Antibody recognition of UBX domain-containing protein 4

Target, UBX domain-containing protein 4: MGHHHHHHMSTVARIQFRLPDGSSFTNQFPSDAPLEEARQFAAQTVGNTYGNFSLATMFPRREFTKEDYKKKLLDLELAPSASVVLLPAG

Starting antibody Fv: VH: QVQLVESGGGVVQPGRSLRLSCAASGFTFSSYIMHWVRQAPGKGLEWVALIEIDGSEWYYADSVKGRFTISRDNSKNTVYLQVNTLRAEDTALYYCARMDVSDGNQFFGYLDYWGQGTLVTVSS VL: QSVLTQPPSVSAAPGQMVTISCSGSSSNDYIFGMSWYQHLPGTAPKLLIYDNTRRASGIPDRFSGSKSGTSVTLGITGLQTGDEADYYCGTLDVIIMRWVFGGGTKLTVL

In silico complex, binder last:
Amino acid sequence: MGHHHHHHMSTVARIQFRLPDGSSFTNQFPSDAPLEEARQFAAQTVGNTYGNFSLATMFPRREFTKEDYKKKLLDLELAPSASVVLLPAG
Amino acid sequence: QVQLVESGGGVVQPGRSLRLSCAASGFTFSSYIMHWVRQAPGKGLEWVALIEIDGSEWYYADSVKGRFTISRDNSKNTVYLQVNTLRAEDTALYYCARMDVSDGNQFFGYLDYWGQGTLVTVSS
Amino acid sequence: QSVLTQPPSVSAAPGQMVTISCSGSSSNDYIFGMSWYQHLPGTAPKLLIYDNTRRASGIPDRFSGSKSGTSVTLGITGLQTGDEADYYCGTLDVIIMRWVFGGGTKLTVL
């Protein structure tokens, strides 16, 4: 407490995950959580359905790399909200 | 009211070039991804190209890659298609269309408004 | 590359119903979601349905979209002679960032 600045800056990231079958699901994460936390949530939610997969944004097109999964959702511009797609490896 | 007006079509010989333009009005042009789509006589719709809202990225159909260049000038509310090394199979009515892709949207975009098209005829 | 398959034609009498299917060549064709376009002779294409099921602004509710598994379908009820047109499904192939249309379906109202 004791901030003069308002809580307009997001402390959460609301992420929609778009699946290869066209369905989707949404979850909230701390905005300072690593992208890996979002990926692990998606993996747990879909189980083995898509095997190994990566996450990507569409517009702009960005498929997240191994190094990106260590970065905070906020630093990847995925807060306060974003949509990502699950891309099966092959 | 949303309006897209294509121009720059015409009759040209194979191997020649044209510059197609699509002038936009009635909406915030810099917020929309723009597409070119064509229809050859007696054929279906064929997607040609798209360009990101700031012009930083672009994508092409295989049939035109290396010959066509999409560009935009957001200060003039205009998207362009430079069509080079024209072939008979490039004869078509060329449409521009816009696509809204919103950050944080729970669904992806679609081609919600189209122009009336500009005709390119490639004849020997 | 993605291929979207539609029947080449469908027909029915005024007041009846038709469905038009759209199927992709791989699961990647369904990630972005299908949109449907009406192309009347001599006019620009018009968006009917987006994200599989959502009706575009101003489109009457006798046009509907549905998806069940890999079955993506445009439904048109209460057919009118003005519905005679070509109908296209479209989507983005998210792997290569290329838009694709189906081959189109000619609707004849008999």

The site spans several strands of the target, which carry R14, Q16, R18 and much of the stretch from S81 to P88, and loops at P20–D21 and M58–R61. Numbering is sequential along each chain, not by an antibody scheme. Binder residues are labelled heavy-chain or light-chain; unlabelled residues are the target's.

At the start, heavy-chain I33, M99 and V101 and light-chain L92 and M97 surround the target's F59, while light-chain D51 forms a salt bridge with R18. Each step makes swaps in the parent, the best design so far. All structures and effects on binding are computed predictions, not measurements.

1. With heavy-chain I33E and F108W, the modelled interface deteriorates sharply. In the parent, the isoleucine lies against F59 and the phenylalanine against R18, M58 and V85. The variant cannot be placed reliably, so a buried charge and an oversized ring are only possible explanations.

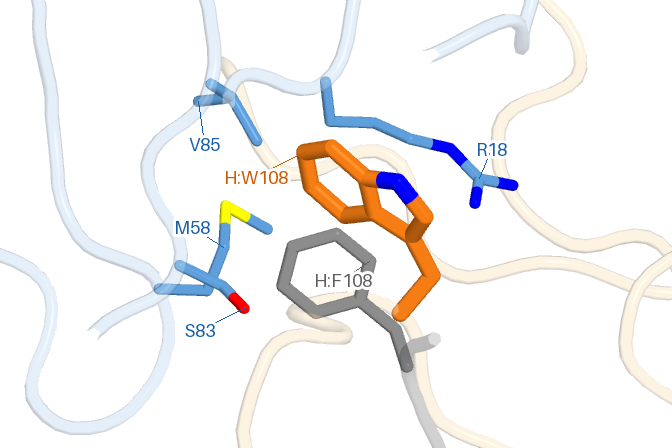
Heavy-chain F108W, laid onto the parent's pose near R18, M58, S83 and V85, with the old side chain gray, the new one orange and target residues blue. The close-ups each come from a single predicted structure, whose polar contacts are dashed; only those that persist from model to model count as bonds in the text.

2. Heavy-chain Y59D with light-chain G33A underperforms in silico. The tyrosine only grazes R61 in the parent, and the glycine R18. These faint contacts do not explain the loss, and the variant's binding geometry is uncertain.

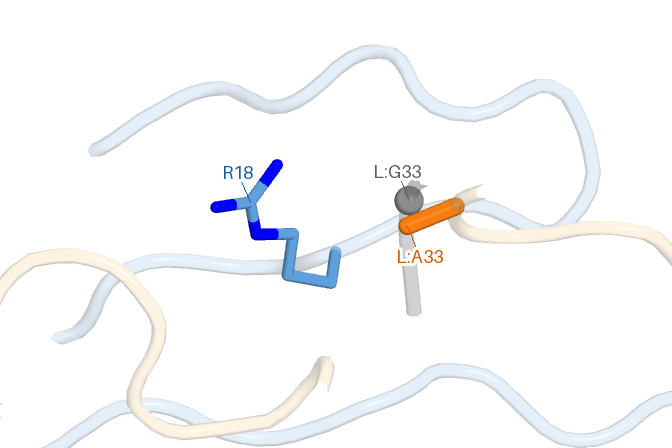
Light-chain G33A beside target R18.

3. On swapping in heavy-chain Q106F and light-chain I95R, computed binding goes up, and this design becomes the parent. The glutamine meets only Q16, whereas the phenylalanine spreads over R14, Q16, A82 and S83, its backbone hydrogen-bonding to Q16 and R18. The arginine gives up the isoleucine's backbone bond to R61. A broad ring covering the strands may help, though neither swap is tested alone.

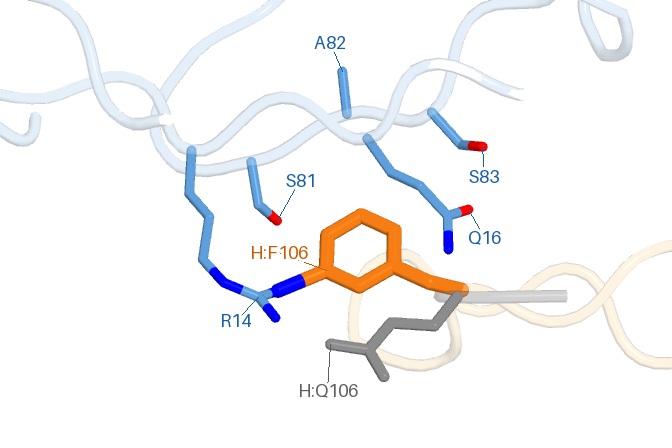
Heavy-chain Q106F with target R14, Q16, S81, A82 and S83.

4. The pair light-chain F32P and D51S is far inferior by the score. The phenylalanine rests on R18, L19, P20 and V85, but proline merely brushes P20, and serine loses the salt bridge to R18. The binder shifts, and heavy-chain M99 and V101 leave F59. Removing both the packing and the countercharge at R18 probably loosens an anchor.

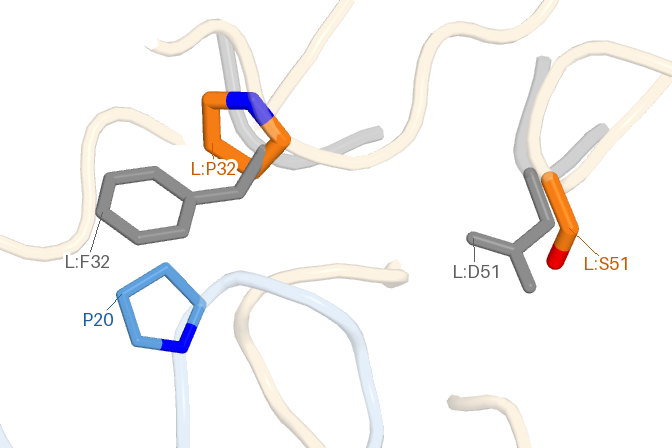
Light-chain F32P and D51S near target P20, with the parent laid onto the new pose.

5. Heavy-chain M99L and D103S send computed binding steeply down. Leucine keeps methionine's contact with F59, and serine loses only a marginal touch on S81. Nearby, however, heavy-chain F106 loses its packing on R14 and its backbone bonds to Q16 and R18, suggesting that one or both swaps alter the shape of CDR-H3.

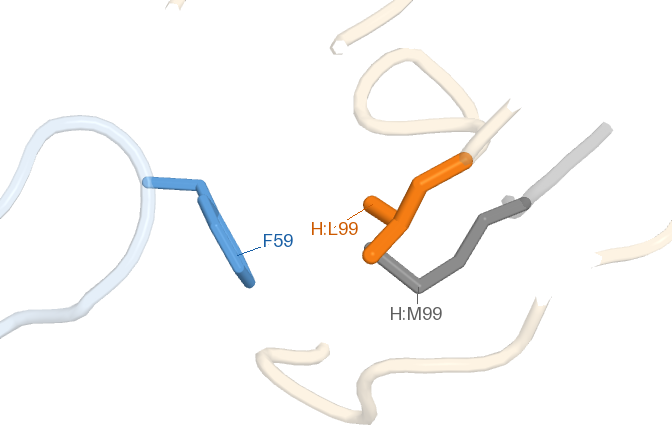
Heavy-chain M99L beside target F59.

6. With heavy-chain V101K and light-chain I31M, the modelled interface improves, and both swaps are carried forward. Lysine retains valine's packing on F59 and adds a hydrogen bond to its backbone, as a long aliphatic stem with a polar tip can. Methionine trades backbone pairing with P20 and G22 for a backbone bond to R18 and nonpolar contact with L19, P20, V85 and L87. Heavy-chain L50 and E57 also engage the F59–R61 loop, although heavy-chain F106 loses its backbone bonds. Either swap could account for the gain.

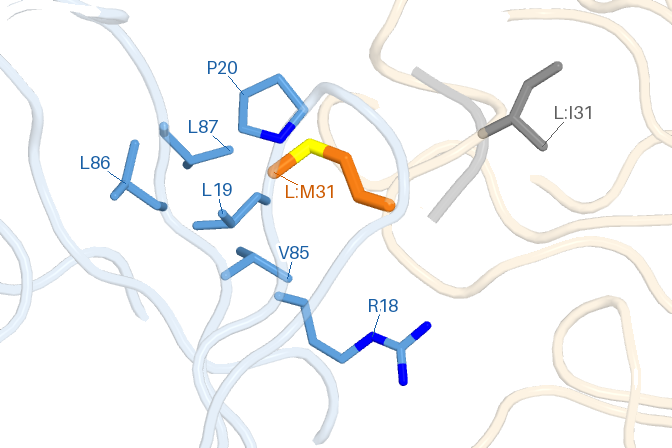
Light-chain I31M among target R18, L19, P20, V85 and L87, with the parent laid onto the new pose.

7. A variant carrying heavy-chain F106Y with light-chain Y30L and V94I underperforms badly in silico. The phenylalanine covers R14, I15, Q16, T26, S81 and A82, but the tyrosine replacing it sits at F59 instead. The leucine settles on P20, and the isoleucine extends valine's reach to V85 and L87. Vacating the strand surface plausibly outweighs that added packing.

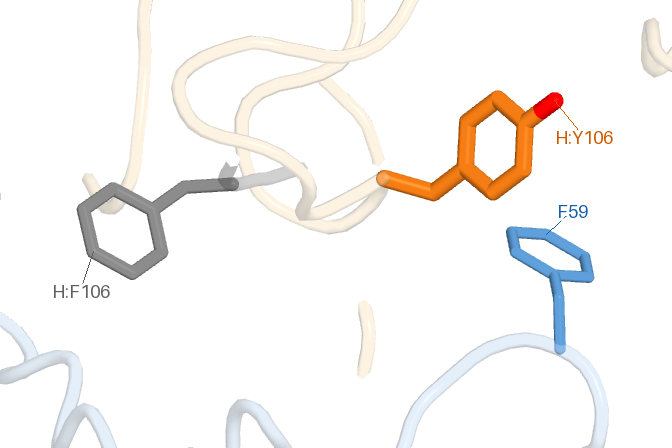
Heavy-chain F106Y and target F59, with the parent laid onto the new pose.

8. Heavy-chain L50I, E57F and F108Y together are much inferior by the score. The isoleucine still meets F59, and the tyrosine skims Q16 and R18 as its predecessor does. The clearest change is at the glutamate, which lies against P60 and hydrogen-bonds to the R61 backbone. A phenyl ring cannot make that bond and hardly reaches P60, which may contribute to the drop.

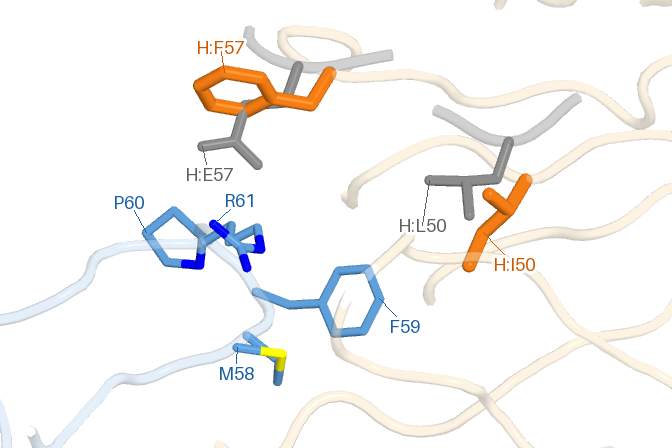
Heavy-chain E57F and L50I by target M58, F59, P60 and R61.

9. With heavy-chain I53P and light-chain Y30G, computed binding falls a long way. Neither isoleucine nor proline holds a target contact, and glycine loses the tyrosine's light touch on P20–G22. Heavy-chain E57 also lets go of P60 and R61, so proline may distort CDR-H2, though the glycine could contribute too.

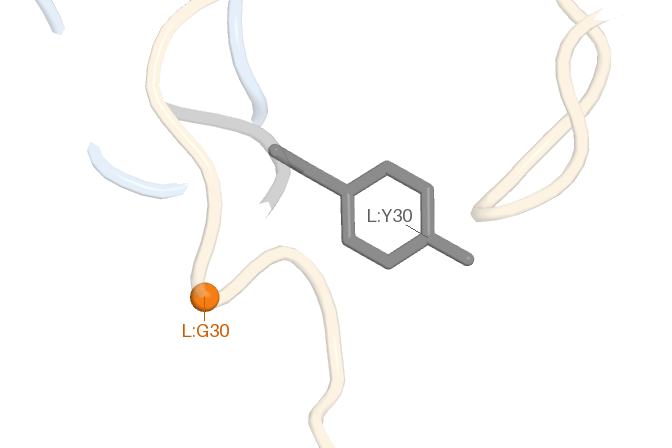
Light-chain Y30G, with the parent laid onto the new pose and no target residue close enough to draw.

10. This step combines heavy-chain L50K, F107D and F108W, and the modelled interface deteriorates severely. In the parent, the leucine touches F59, while heavy-chain F107 lies on M58 and F59 and bonds through its backbone to S83. No dependable pose emerges for the variant, but buried charges are likely to suit this greasy patch poorly.

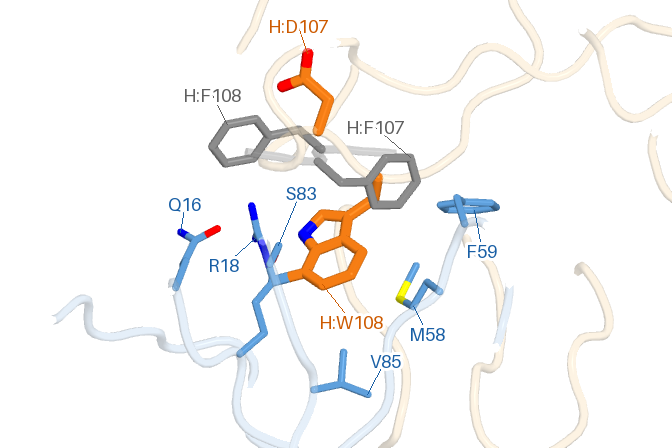
Heavy-chain F107D and F108W with target Q16, R18, M58, F59, S83 and V85.

11. Heavy-chain G109Y with light-chain Y30G underperforms the parent in silico. The new tyrosine reaches M58 and F59 from a position with no stable contact before, while the new glycine only skims G22. Meanwhile heavy-chain N105 loses its backbone bond to S81, and heavy-chain F106 leaves S81 and A82. The added bulk may gain one patch at the expense of another.

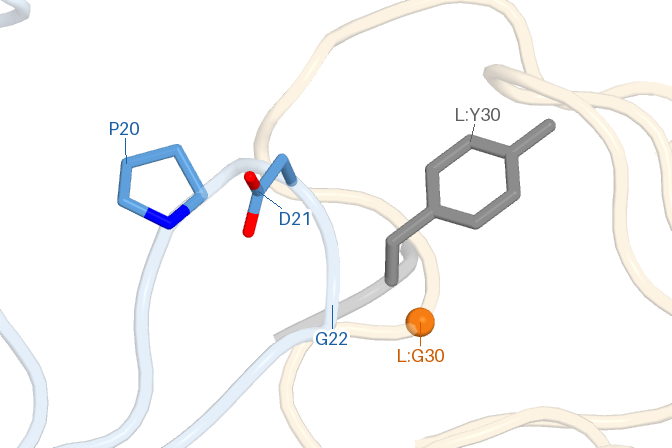
Light-chain Y30G near target P20, D21 and G22.

12. With heavy-chain I33L and F108P and light-chain M31T, computed binding drops sharply. Leucine preserves the F59 contact, and proline remains peripheral near R18. Threonine gains hydrogen bonds to the L19 and P20 backbones but lacks methionine's packing on P20 and L87. Lost nonpolar coverage or a proline-constrained CDR-H3 could be responsible; the contacts do not settle it.

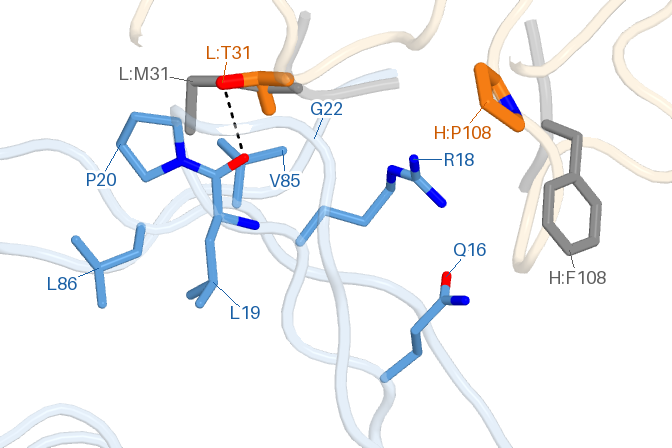
Light-chain M31T and heavy-chain F108P with target Q16, R18, L19, P20 and V85.

13. The combination of heavy-chain S31D with light-chain F32L and V94A is superior by the score and becomes the parent. The aspartate, like the serine, makes no lasting contact. Leucine keeps R18 and M58 but releases V85, and alanine preserves valine's M58 contact and backbone bond to R61. Light-chain Y30 now lies against L87, and light-chain R95 gains a backbone bond to R61. Smaller side chains may let their neighbours seat more closely, but no single swap can be credited.

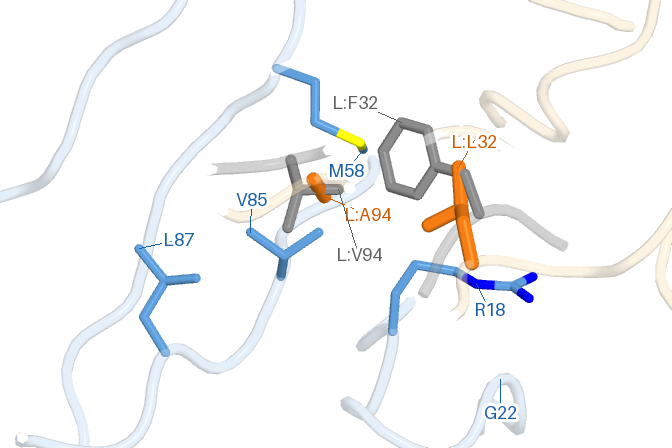
Light-chain F32L and V94A with target R18, G22, M58, V85 and L87.

14. After heavy-chain N105D and G109Y, the modelled interface deteriorates. Aspartate exchanges asparagine's side-chain hydrogen bond to S81 for a salt bridge with R14. Tyrosine reaches R18, M58 and F59 where glycine holds nothing, but heavy-chain F107 comes off M58 and F59. As in step 11, the extra ring seems to displace a neighbour, which may offset the new contacts.

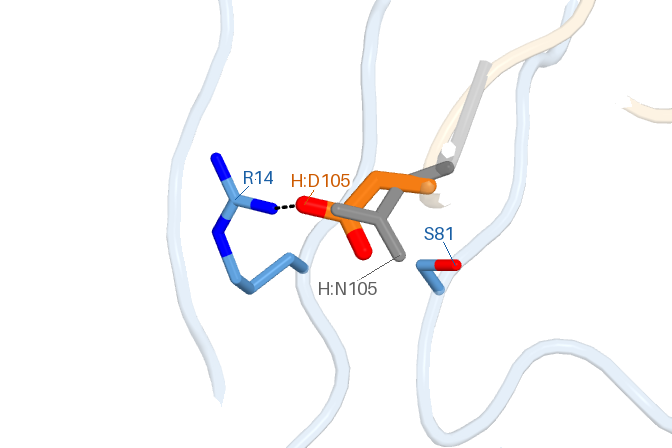
Heavy-chain N105D beside target R14 and S81.

15. Heavy-chain S102G and G104D with light-chain Y30G give a design that is inferior by the score. Neither heavy-chain position holds the target in the parent, and the new aspartate only brushes S81. The tyrosine, by contrast, covers L19, P20, V85 and L87 and hydrogen-bonds to the R18 and L86 backbones. Glycine keeps just a trace of the P20 contact, so uncovering this nonpolar patch is a plausible cost.

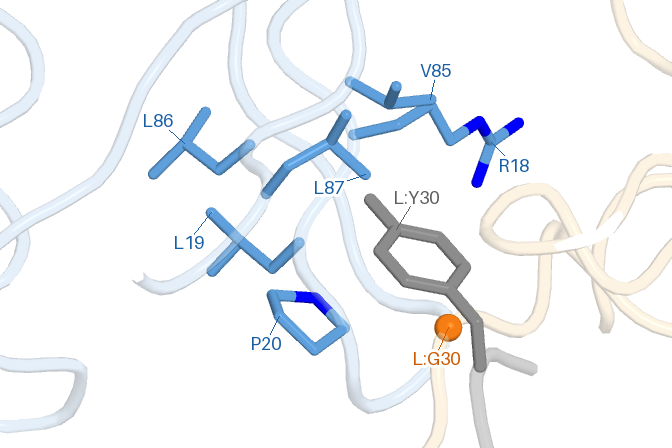
Light-chain Y30G with target R18, L19, P20, V85, L86 and L87.

16. When heavy-chain N105D and F108V accompany light-chain Y30G, computed binding goes down. Aspartate again pairs with R14, while valine loses phenylalanine's faint contact with Q16 and R18. Glycine retains none of the tyrosine's contacts, and light-chain M31 and N52 lose their hydrogen bonds to the P20–G22 backbone. The salt bridge apparently cannot make up for a looser light chain.

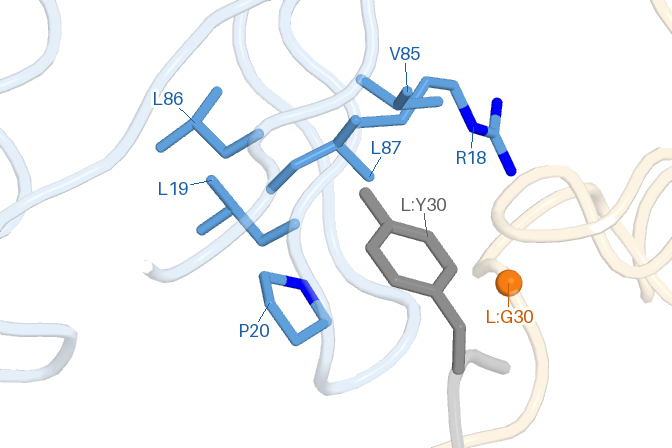
Light-chain Y30G beside the target stretches R18–P20 and V85–L87.

The best design overall comes from step 13: VH: QVQLVESGGGVVQPGRSLRLSCAASGFTFSDYIMHWVRQAPGKGLEWVALIEIDGSEWYYADSVKGRFTISRDNSKNTVYLQVNTLRAEDTALYYCARMDKSDGNFFFGYLDYWGQGTLVTVSS VL: QSVLTQPPSVSAAPGQMVTISCSGSSSNDYMLGMSWYQHLPGTAPKLLIYDNTRRASGIPDRFSGSKSGTSVTLGITGLQTGDEADYYCGTLDARIMRWVFGGGTKLTVL

It carries heavy-chain S31D, V101K and Q106F and light-chain I31M, F32L, V94A and I95R. It far outperforms the starting antibody in silico, and its interface is predicted with confidence.

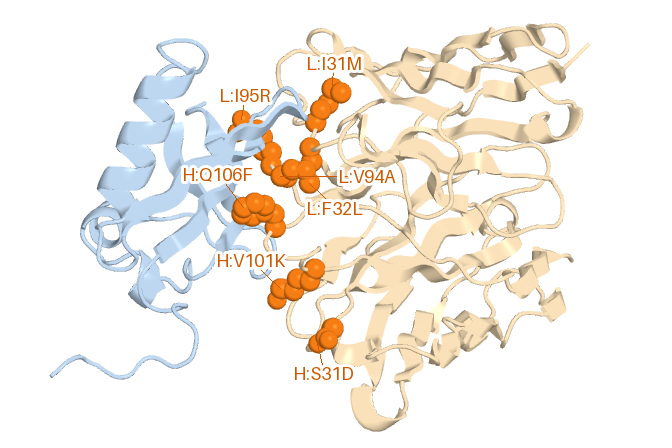
The final complex, with the target pale blue, the binder pale orange and the side chains that differ from the start as orange spheres.

The predictions favor a mostly nonpolar enclosure for the target's M58 and F59, built from heavy-chain I33, L50, M99 and F107 and light-chain L92, A94 and M97. At its rim, the long polar side chains of heavy-chain E57 and K101 hydrogen-bond to the target's backbone. On the strands, the favored arrangement has a phenyl ring at heavy-chain 106 over R14 and Q16, a carboxylate at light-chain 51 opposite R18, and a tyrosine at light-chain 30 across L19, P20, V85 and L87. Beside that tyrosine, light-chain M31 pairs its backbone with P20 and G22, and light-chain L32 supplies aliphatic packing on R18 and M58.

The predictions disfavor variants with charges at heavy-chain 33, 50 or 107, new prolines in the binding loops, a bulky ring at heavy-chain 109, or any tested replacement of light-chain Y30 or heavy-chain F108. Every swap is tested in company, so these are patterns rather than isolated effects. Across them, a new contact is no guarantee of better computed binding, especially when its neighbours lose theirs.